The target is a transposase IS110-like N-terminal domain-containing protein from Oscillospiraceae.

Target sequence: MNPLYVGIDISSSSNVVYFMKPDGTKHSCFPVSNSLDGARLLSNRIVSAITSESLTDLIIGLEATSVYGDSLVCFLREDGNLAPYNKKIHSIPTRLKSSWMLT

Starting nanobody, numbered sequentially along the chain: QVQLVESGGGLVQAGGSLRLSCAASGFTSSTNNMYWYRQAPGKEREWVAAIYRDNDETRYADSVKGRFTISRDNAKNTVYLQMNSLKPEDTAVYYCNVYYQSGGDYGERYWGQGTQVTVSA

A model of the two together, with the target as the first chain:
């Protein structure tokens, strides 16, 4: 297993996405909009990072307490663009998100 | 220019076999991850198989595991999908693709035109 770790900090206006490499170092951090366009941008950036870093797996953690978070989880689960990477999606309470992203 | 050309599709009876080919040009297939997807009428395109650039590790969708094999011939810059024990549910247009980044910011997926596979009962 050689995963990209993706953490998503959900808010009402926009989301902040963190990419972390398997050795625990930060790859990148960027905002995505609360929209279908933002979800598609996130999907493309995930594939770009997996490809450039020669990774094979995808682990996504996000807050599950908002209606937008539920929509984003549904999008990511059904996204054929991410299917090759054995993606695993975890809904995490906000207070535990940063600890989970460091594992 | 990145191009992918699929071939080898056709009509086959259930239980039969087909071998699809994906001829790549404008990039070296052996140094890139390569993928097969398929799209049945009225359905979304779905992932079928992958071959990874490092060590040629392969992965398959659960619906095709044990029946389909992805491989490549580096000398021909070509990726294959061997499809055995075909079922009517495998009827679809089969596409190969690569996520390719020639430099700069971000890459994108390049798709072939697709090749039709039809499996009759």
């Amino acid at each position: 297993m050689n995963p990209l770790y993706v953490g998503i900090d959900i808010s009402s206006s926009s989301n902040v996405v963190y990419f972390m490499k398997p050795d625990g170092t930060k790859h990148s951090c960027f905002p995505v909009s609360n929209s279908l366009d933002g979800a598609r941008l996130l999907s493309n950036r995930i594939v770009s990072a997996i490809t450039s870093e020669s990774l094979t797996d995808l682990i996504i953690g996000l807050e599950a307490t908002s209606v937008y978070g539920d929509s984003l989880v549904c999008f990511l689960r059904e996204d054929g663009n991410l299917a090759p990477y054995n993606k695993k999606i975890h809904s995490i309470p906000t207070r535990l998100k940063s600890s989970w992203m460091l594992t | 220019q990145v191009q992918l050309v699929e071939s080898g599709g056709g009509l086959v009876q259930a239980g039969g076999s087909l071998r699809l080919s994906c001829a790549a040009s404008g990039f070296t297939s052996s140094t890139n991850n390569m993928y097969w997807y398929r799209q049945a009428p009225g359905k979304e395109r779905e992932w079928v198989a992958a071959i990874y650039r490092d060590n040629d590790e392969t992965r398959y969708a659960d619906s095709v595991k044990g029946r389909f094999t992805i491989s490549r011939d580096n000398a021909k810059n070509t990726v294959y999908l061997q499809m055995n024990s075909l079922k009517p549910e495998d009827t679809a247009v089969y596409y190969c693709n690569v996520y390719y980044q020639s430099g700069g910011d971000y890459g994108e997926r390049y798709w072939g035109q697709g090749t039709q596979v039809t499996v009759s009962a």

All structures and binding effects described here are computed predictions, not experimental measurements.

## Variant 1: R53Y

Q: Binder R53, in CDR2, hydrogen bonds to target S54 and the backbone of target T51. What does R53Y do?

A: The variant is predicted to bind far worse than the starting design, which remains the running best. It has no reliable pose. A rigid, neutral ring may be unable to reach the partners of the flexible arginine.

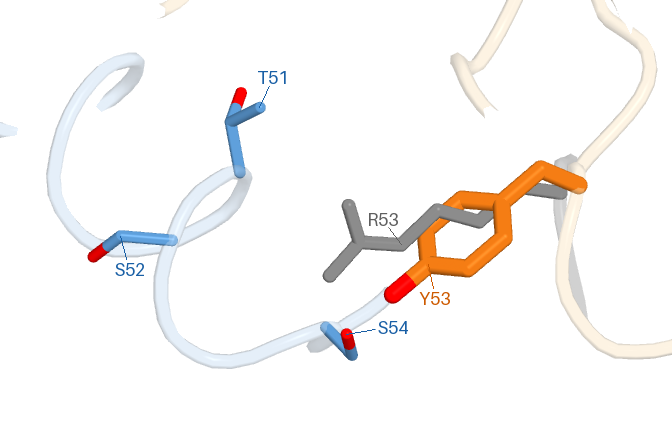
R53Y is laid onto the earlier pose near target T51, S52 and S54, with the old side chain gray, the new one orange and the target's residues blue. The close-ups each come from a single predicted structure, whose polar contacts are dashed; the text counts only contacts that most of the models share.

## Variant 2: D105S

Q: Binder D105, in CDR3, only grazes target S48. How does D105S fare?

A: Predicted binding is worse, so the starting design stays. Serine makes no lasting contact with the target, but so little is lost that the contacts do not explain the decline.

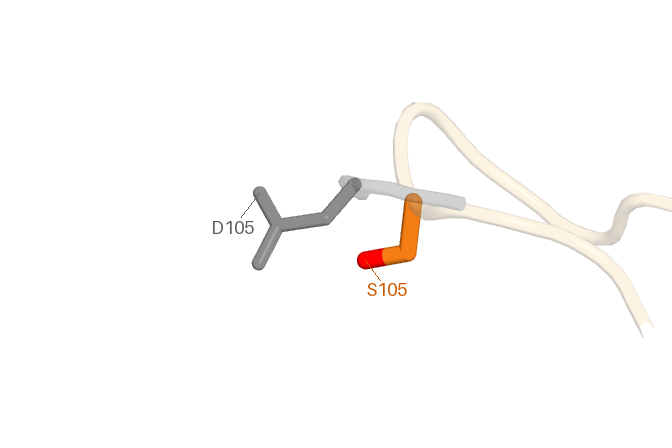
D105S is shown with no target residue close enough to draw.

## Variant 3: Y106T

Q: In CDR3, binder Y106 lies against target R45 and hydrogen bonds to it. What follows from Y106T?

A: This variant is predicted to bind worse and is set aside. Threonine merely brushes target S48. It is probably too short to replace a ring that can rest along the arginine side chain.

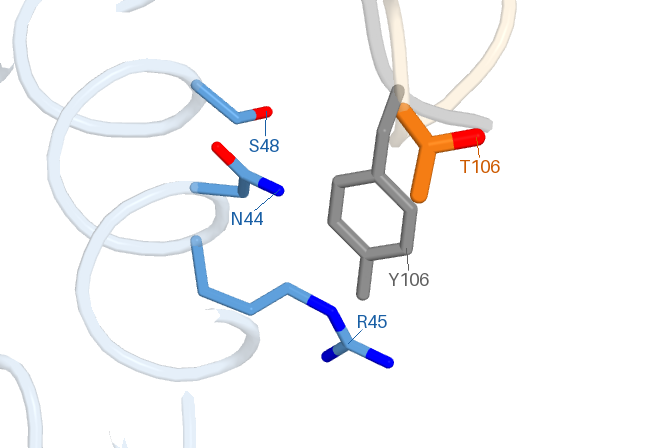
Y106T is shown with target N44, R45 and S48.

## Variant 4: Y99R and R109E

Q: In CDR3, binder Y99 hydrogen bonds to target N44 and packs against V47, S48 and T51. Binder R109 hydrogen bonds to target N81, including its backbone, and Y85. What happens with Y99R and R109E?

A: The pair is predicted to bind far worse, and neither is kept. No dependable pose emerges. Losing the ring at 99 or reversing the charge at 109 could be responsible, and this variant cannot separate them.

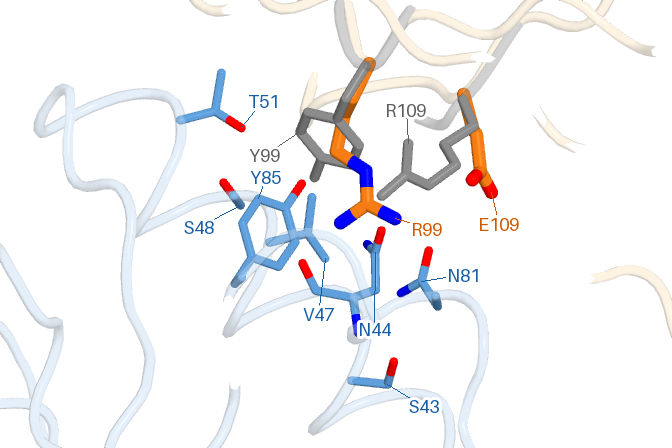
Y99R and R109E are laid onto the earlier pose near target N44, V47, S48, T51, N81 and Y85.

## Variant 5: R53N

Q: Binder R53 still hydrogen bonds to target S54 and the T51 backbone. What is the effect of R53N?

A: With asparagine, the nanobody is predicted to bind worse, so arginine stays. N53 holds no steady contact with the target. It can donate hydrogen bonds, but likely lacks the reach or positive charge that suits this site.

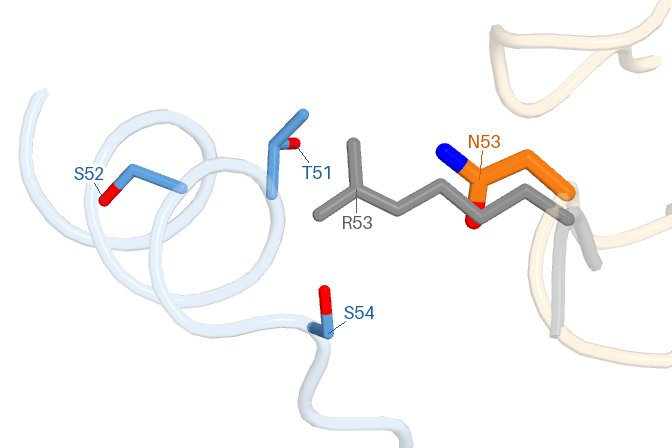
R53N is shown with target T51, S52 and S54.

## Variant 6: R109G

Q: Binder R109 hydrogen bonds to target N81 and Y85. How does R109G compare?

A: It is predicted to bind far worse, leaving the running best unchanged. The complex cannot be modelled with confidence. Removing the side chain probably leaves a gap at the interface and may also loosen CDR3.

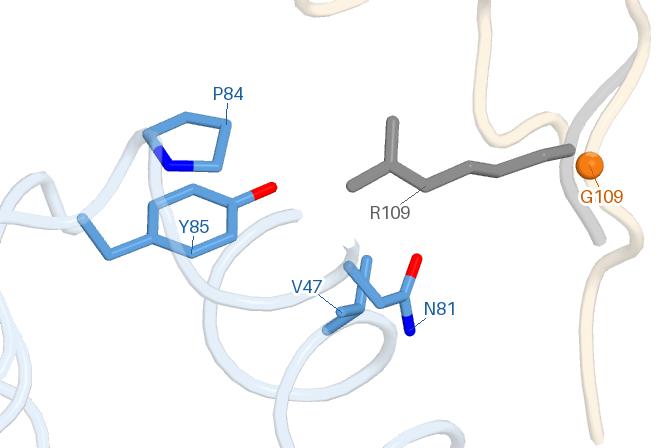
R109G is shown with target V47, N81, P84 and Y85.

## Variant 7: R109W

Q: What happens when the same binder arginine, with its bonds to target N81 and Y85, undergoes R109W?

A: The variant is predicted to bind better and becomes the running best. W109 packs against target V47 and N81. Elsewhere, binder Y99 gains packing on target N44, while binder R59 loses its packing on target T56. The broad indole ring apparently covers this partly nonpolar patch well enough to outweigh the lost hydrogen bonds.

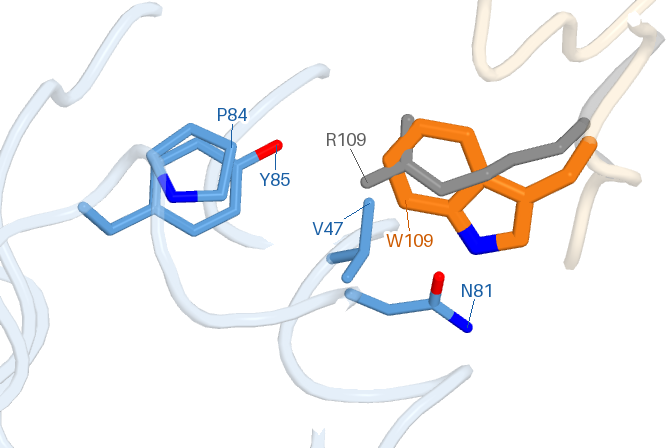
R109W is shown with target V47, N81, P84 and Y85.

## Variant 8: D105E

Q: In the running best, the backbone of binder D105 hydrogen bonds to target S48. What does D105E do?

A: Predicted binding is about the same, and D105 is retained. Glutamate only skims target S48, so the extra length seems to find no useful partner.

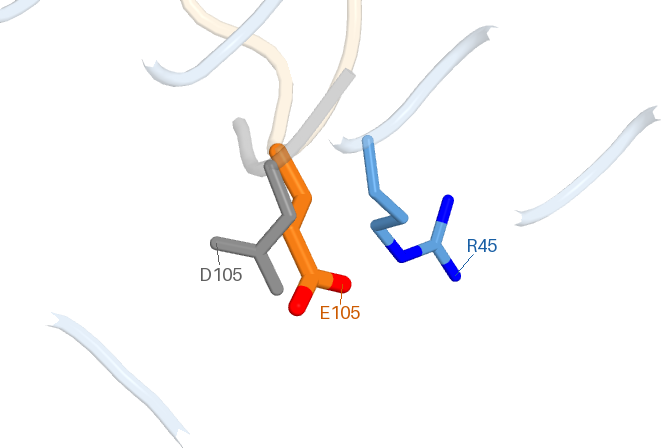
D105E is shown with target R45.

## Variant 9: Y35W and D54N

Q: Binder Y35, in CDR1, packs against target P84 and Y85 and hydrogen bonds to Y85. Binder D54, in CDR2, grazes target S54. How do Y35W and D54N fare together?

A: They are predicted to bind far worse and are dropped. The variant has no trustworthy pose. Tryptophan may crowd the site that tyrosine fits, but neither substitution is tested alone.

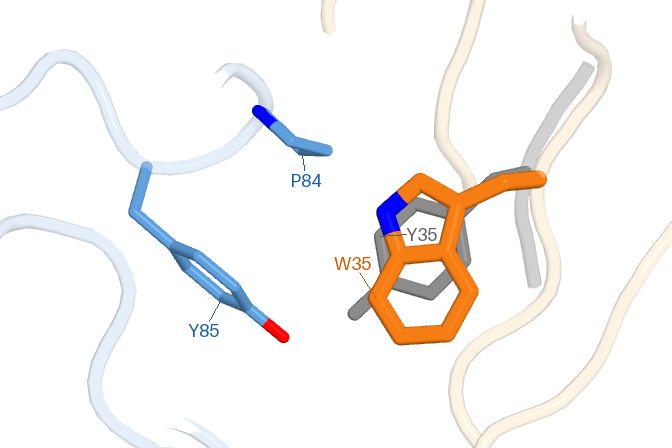
Y35W is shown with target P84 and Y85.

## Variant 10: D105S

Q: With W109 in place, binder D105 has a backbone hydrogen bond to target S48. What does D105S do in this setting?

A: The variant is predicted to bind about as well as the running best, which stays. Serine lightly touches target S48. The same substitution fares worse in variant 2, so its effect appears to depend on the surrounding design.

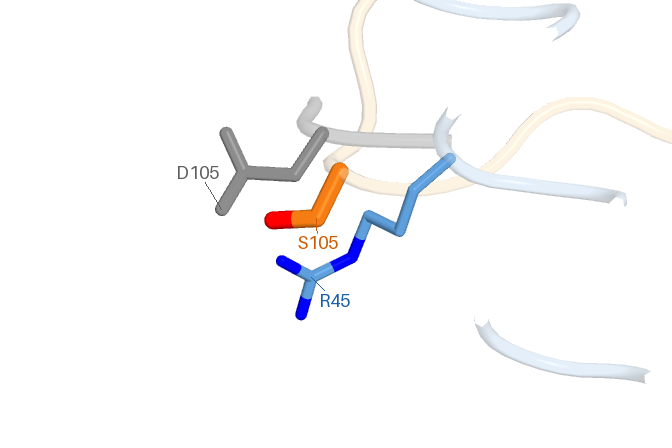
D105S is shown with target R45.

## Variant 11: N33Y and Y52G

Q: Binder N33, in CDR1, brushes target T51 and Y85. Binder Y52, in CDR2, packs against target T56 and Y85 and hydrogen bonds to the P84 backbone. What comes of N33Y with Y52G?

A: Predicted binding is far worse, and both are discarded. No convincing pose is found. Glycine removes a packing ring while the new tyrosine may crowd its neighbors, and either could account for the result.

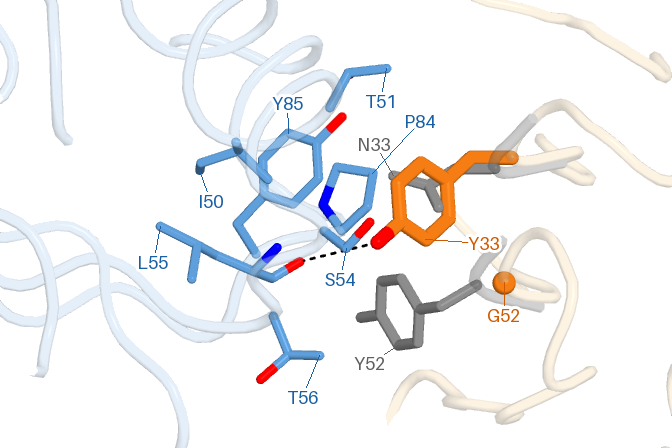
N33Y and Y52G are shown with target residues including T51, T56, P84 and Y85.

## Variant 12: R53K and D54K

Q: Binder R53 now hydrogen bonds only to the target T51 backbone, and binder D54 grazes target S54. What do R53K and D54K do?

A: Together they are predicted to bind better, and both join W109 in the running best. K53 keeps the bond to target T51 and packs against S54, while binder K54 lightly touches target N2 and S54. Lysine preserves a long, positive donor at 53, and the added positive charge may suit a target surface that includes D57. Neither substitution can be credited alone.

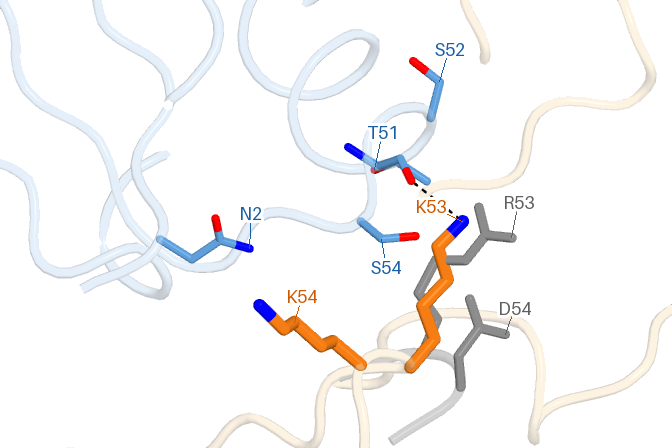
R53K and D54K are shown with target N2, T51, S52 and S54.

## Variant 13: Y99R and Y106F

Q: Binder Y99 hydrogen bonds to target N44, including its backbone, and packs against N44, V47 and S48. Binder Y106 now rests on target N44. What follows from Y99R with Y106F?

A: The combination is predicted to bind far worse and is not kept. Its pose is unreliable. Y99R also appears in variant 4, which casts suspicion on a charged side chain here, although it is never tested by itself.

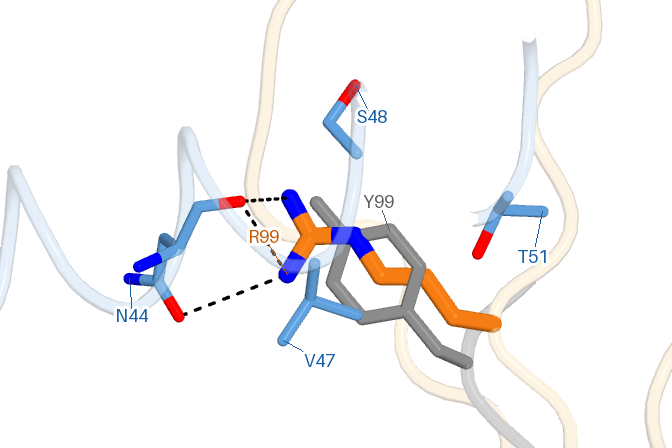
Y99R is shown with target N44, V47, S48 and T51.

## Variant 14: Y99F

Q: Binder Y99 both hydrogen bonds to target N44 and packs against N44, V47 and S48. How does Y99F compare?

A: There is little change in predicted binding, so tyrosine stays. F99 keeps the packing without the hydrogen bonds. Binder K54 gains packing on target N2, and binder D105 packs against target R45 and forms a salt bridge with it. The hydroxyl seems dispensable, though these new contacts may offset its loss.

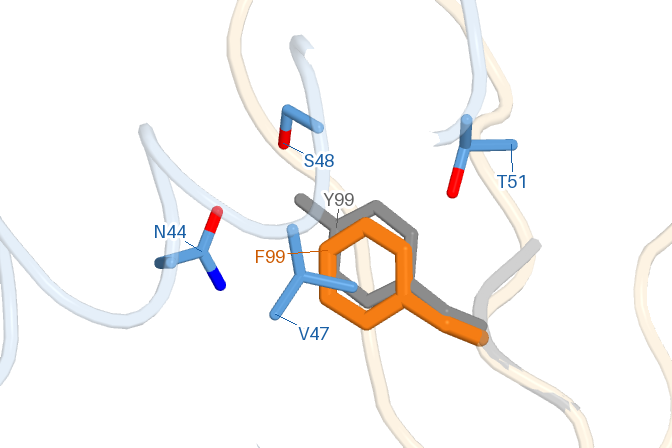
Y99F is shown with target N44, V47, S48 and T51.

## Variant 15: R59S and D105N

Q: Binder R59, in CDR2, forms a salt bridge with target D57, hydrogen bonds to the T56 and P84 backbones and packs against N86. The backbone of binder D105 bonds to target S48. What happens with R59S and D105N?

A: This variant is predicted to bind worse, and the running best stands. S59 barely reaches target P84, and N105 has no stable contact. Losing the arginine's charge pairing and hydrogen bonds is a plausible cause, but the change at 105 may contribute.

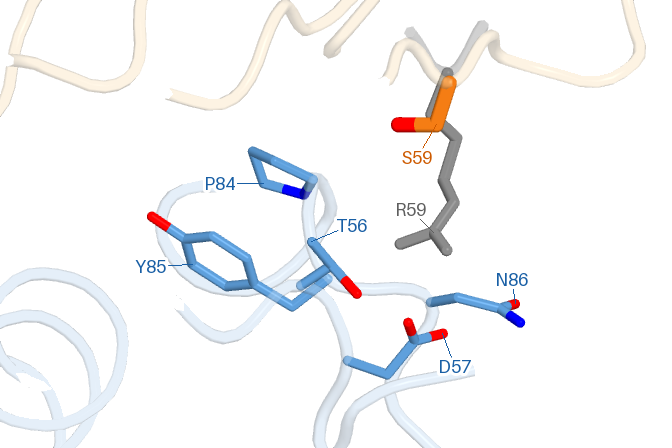
R59S is shown with target T56, D57, P84, Y85 and N86.

## Variant 16: Y99A

Q: Binder Y99 lies across target N44, V47 and S48, hydrogen bonding to N44. What is the effect of Y99A?

A: Alanine is predicted to bind far worse and is rejected. No confident model of the complex results. Since phenylalanine is tolerated, the ring's packing against the target helix is probably what matters most.

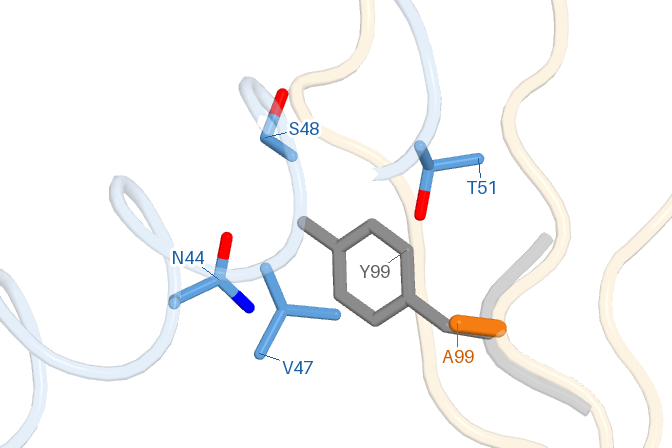
Y99A is laid onto the earlier pose near target N44, V47, S48 and T51.

## Variant 17: Y52F

Q: Binder Y52 packs against target T56 and Y85 and hydrogen bonds to the P84 backbone. What does Y52F do?

A: The variant is predicted to bind better, so F52 enters the running best. It keeps the packing and gives up the hydrogen bond. The contacts alone do not explain the gain, though burying the hydroxyl may cost more than its bond returns.

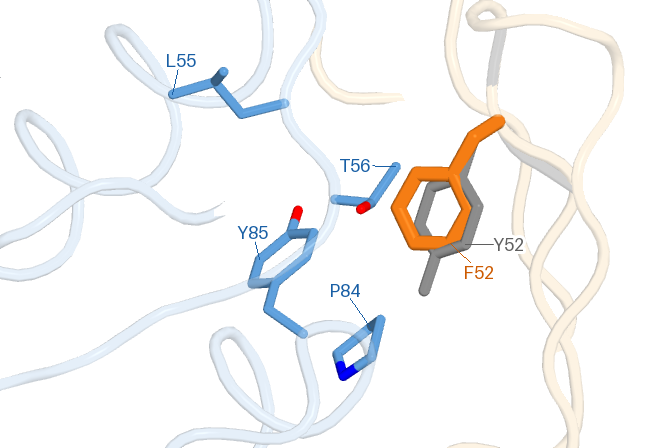
Y52F is shown with target L55, T56, P84 and Y85.

## Variant 18: K54R

Q: Binder K54 now packs against target N2. How does K54R fare?

A: The two are predicted to bind about equally, and lysine remains. R54 packs against target N2 and T56. The added contact brings no clear benefit, suggesting that either long, positive side chain serves here.

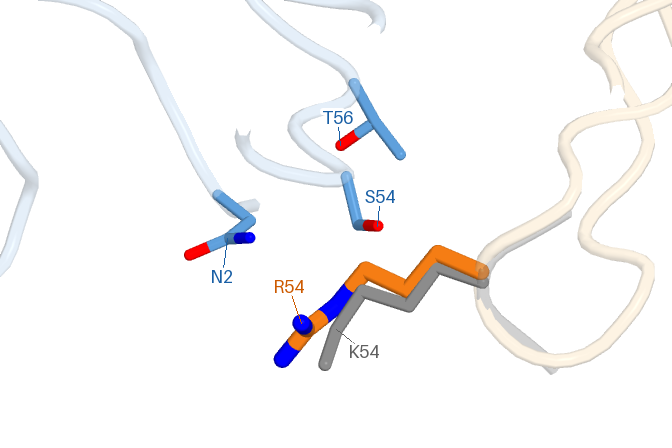
K54R is shown with target N2, S54 and T56.

## What the predictions favor

The best design overall is variant 17, carrying Y52F, R53K, D54K and R109W. It is predicted to bind far better than the starting nanobody, with a confidently modelled interface.

Final sequence: QVQLVESGGGLVQAGGSLRLSCAASGFTSSTNNMYWYRQAPGKEREWVAAIFKKNDETRYADSVKGRFTISRDNAKNTVYLQMNSLKPEDTAVYYCNVYYQSGGDYGEWYWGQGTQVTVSA

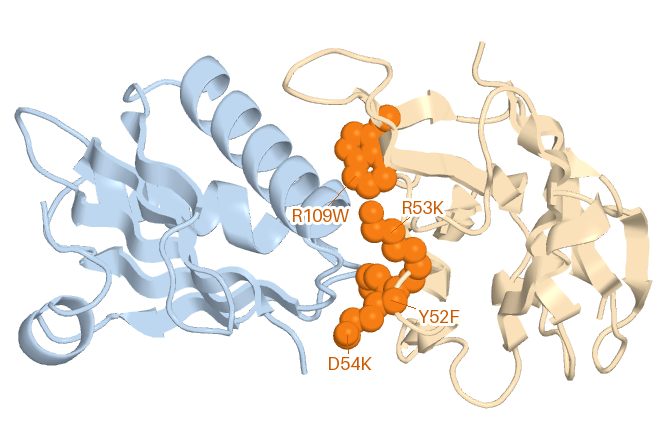
The final complex is shown with the target pale blue, the binder pale orange and the side chains that differ from the start as orange spheres.

Along the target helix from N44 to T51, the predictions favor aromatic side chains in CDR3. Binder 99 takes tyrosine or phenylalanine against target N44, V47 and S48. Tyrosine at binder 106 lies against target R45, and tryptophan at 109 covers target V47 and N81.

Around target P84 and Y85, binder Y35 packs and hydrogen bonds, and phenylalanine is preferred to tyrosine at binder 52. Binder framework residues Y37 and W47 meet target G80 and A83 with P84, respectively, but their importance is untested.

Near target T51 to D57, the predictions favor long, positive side chains: lysine at binder 53, lysine or arginine at 54, and arginine at 59 to pair with target D57. Binder 105 offers no predicted gain from the substitutions tried.

The substitutions to avoid are those that shrink binder 99, 106 or 109 to a small residue, or put tyrosine or asparagine at 53. Y99R, R109E, Y35W, Y52G and R59S also warrant caution, although each is tested only alongside another substitution.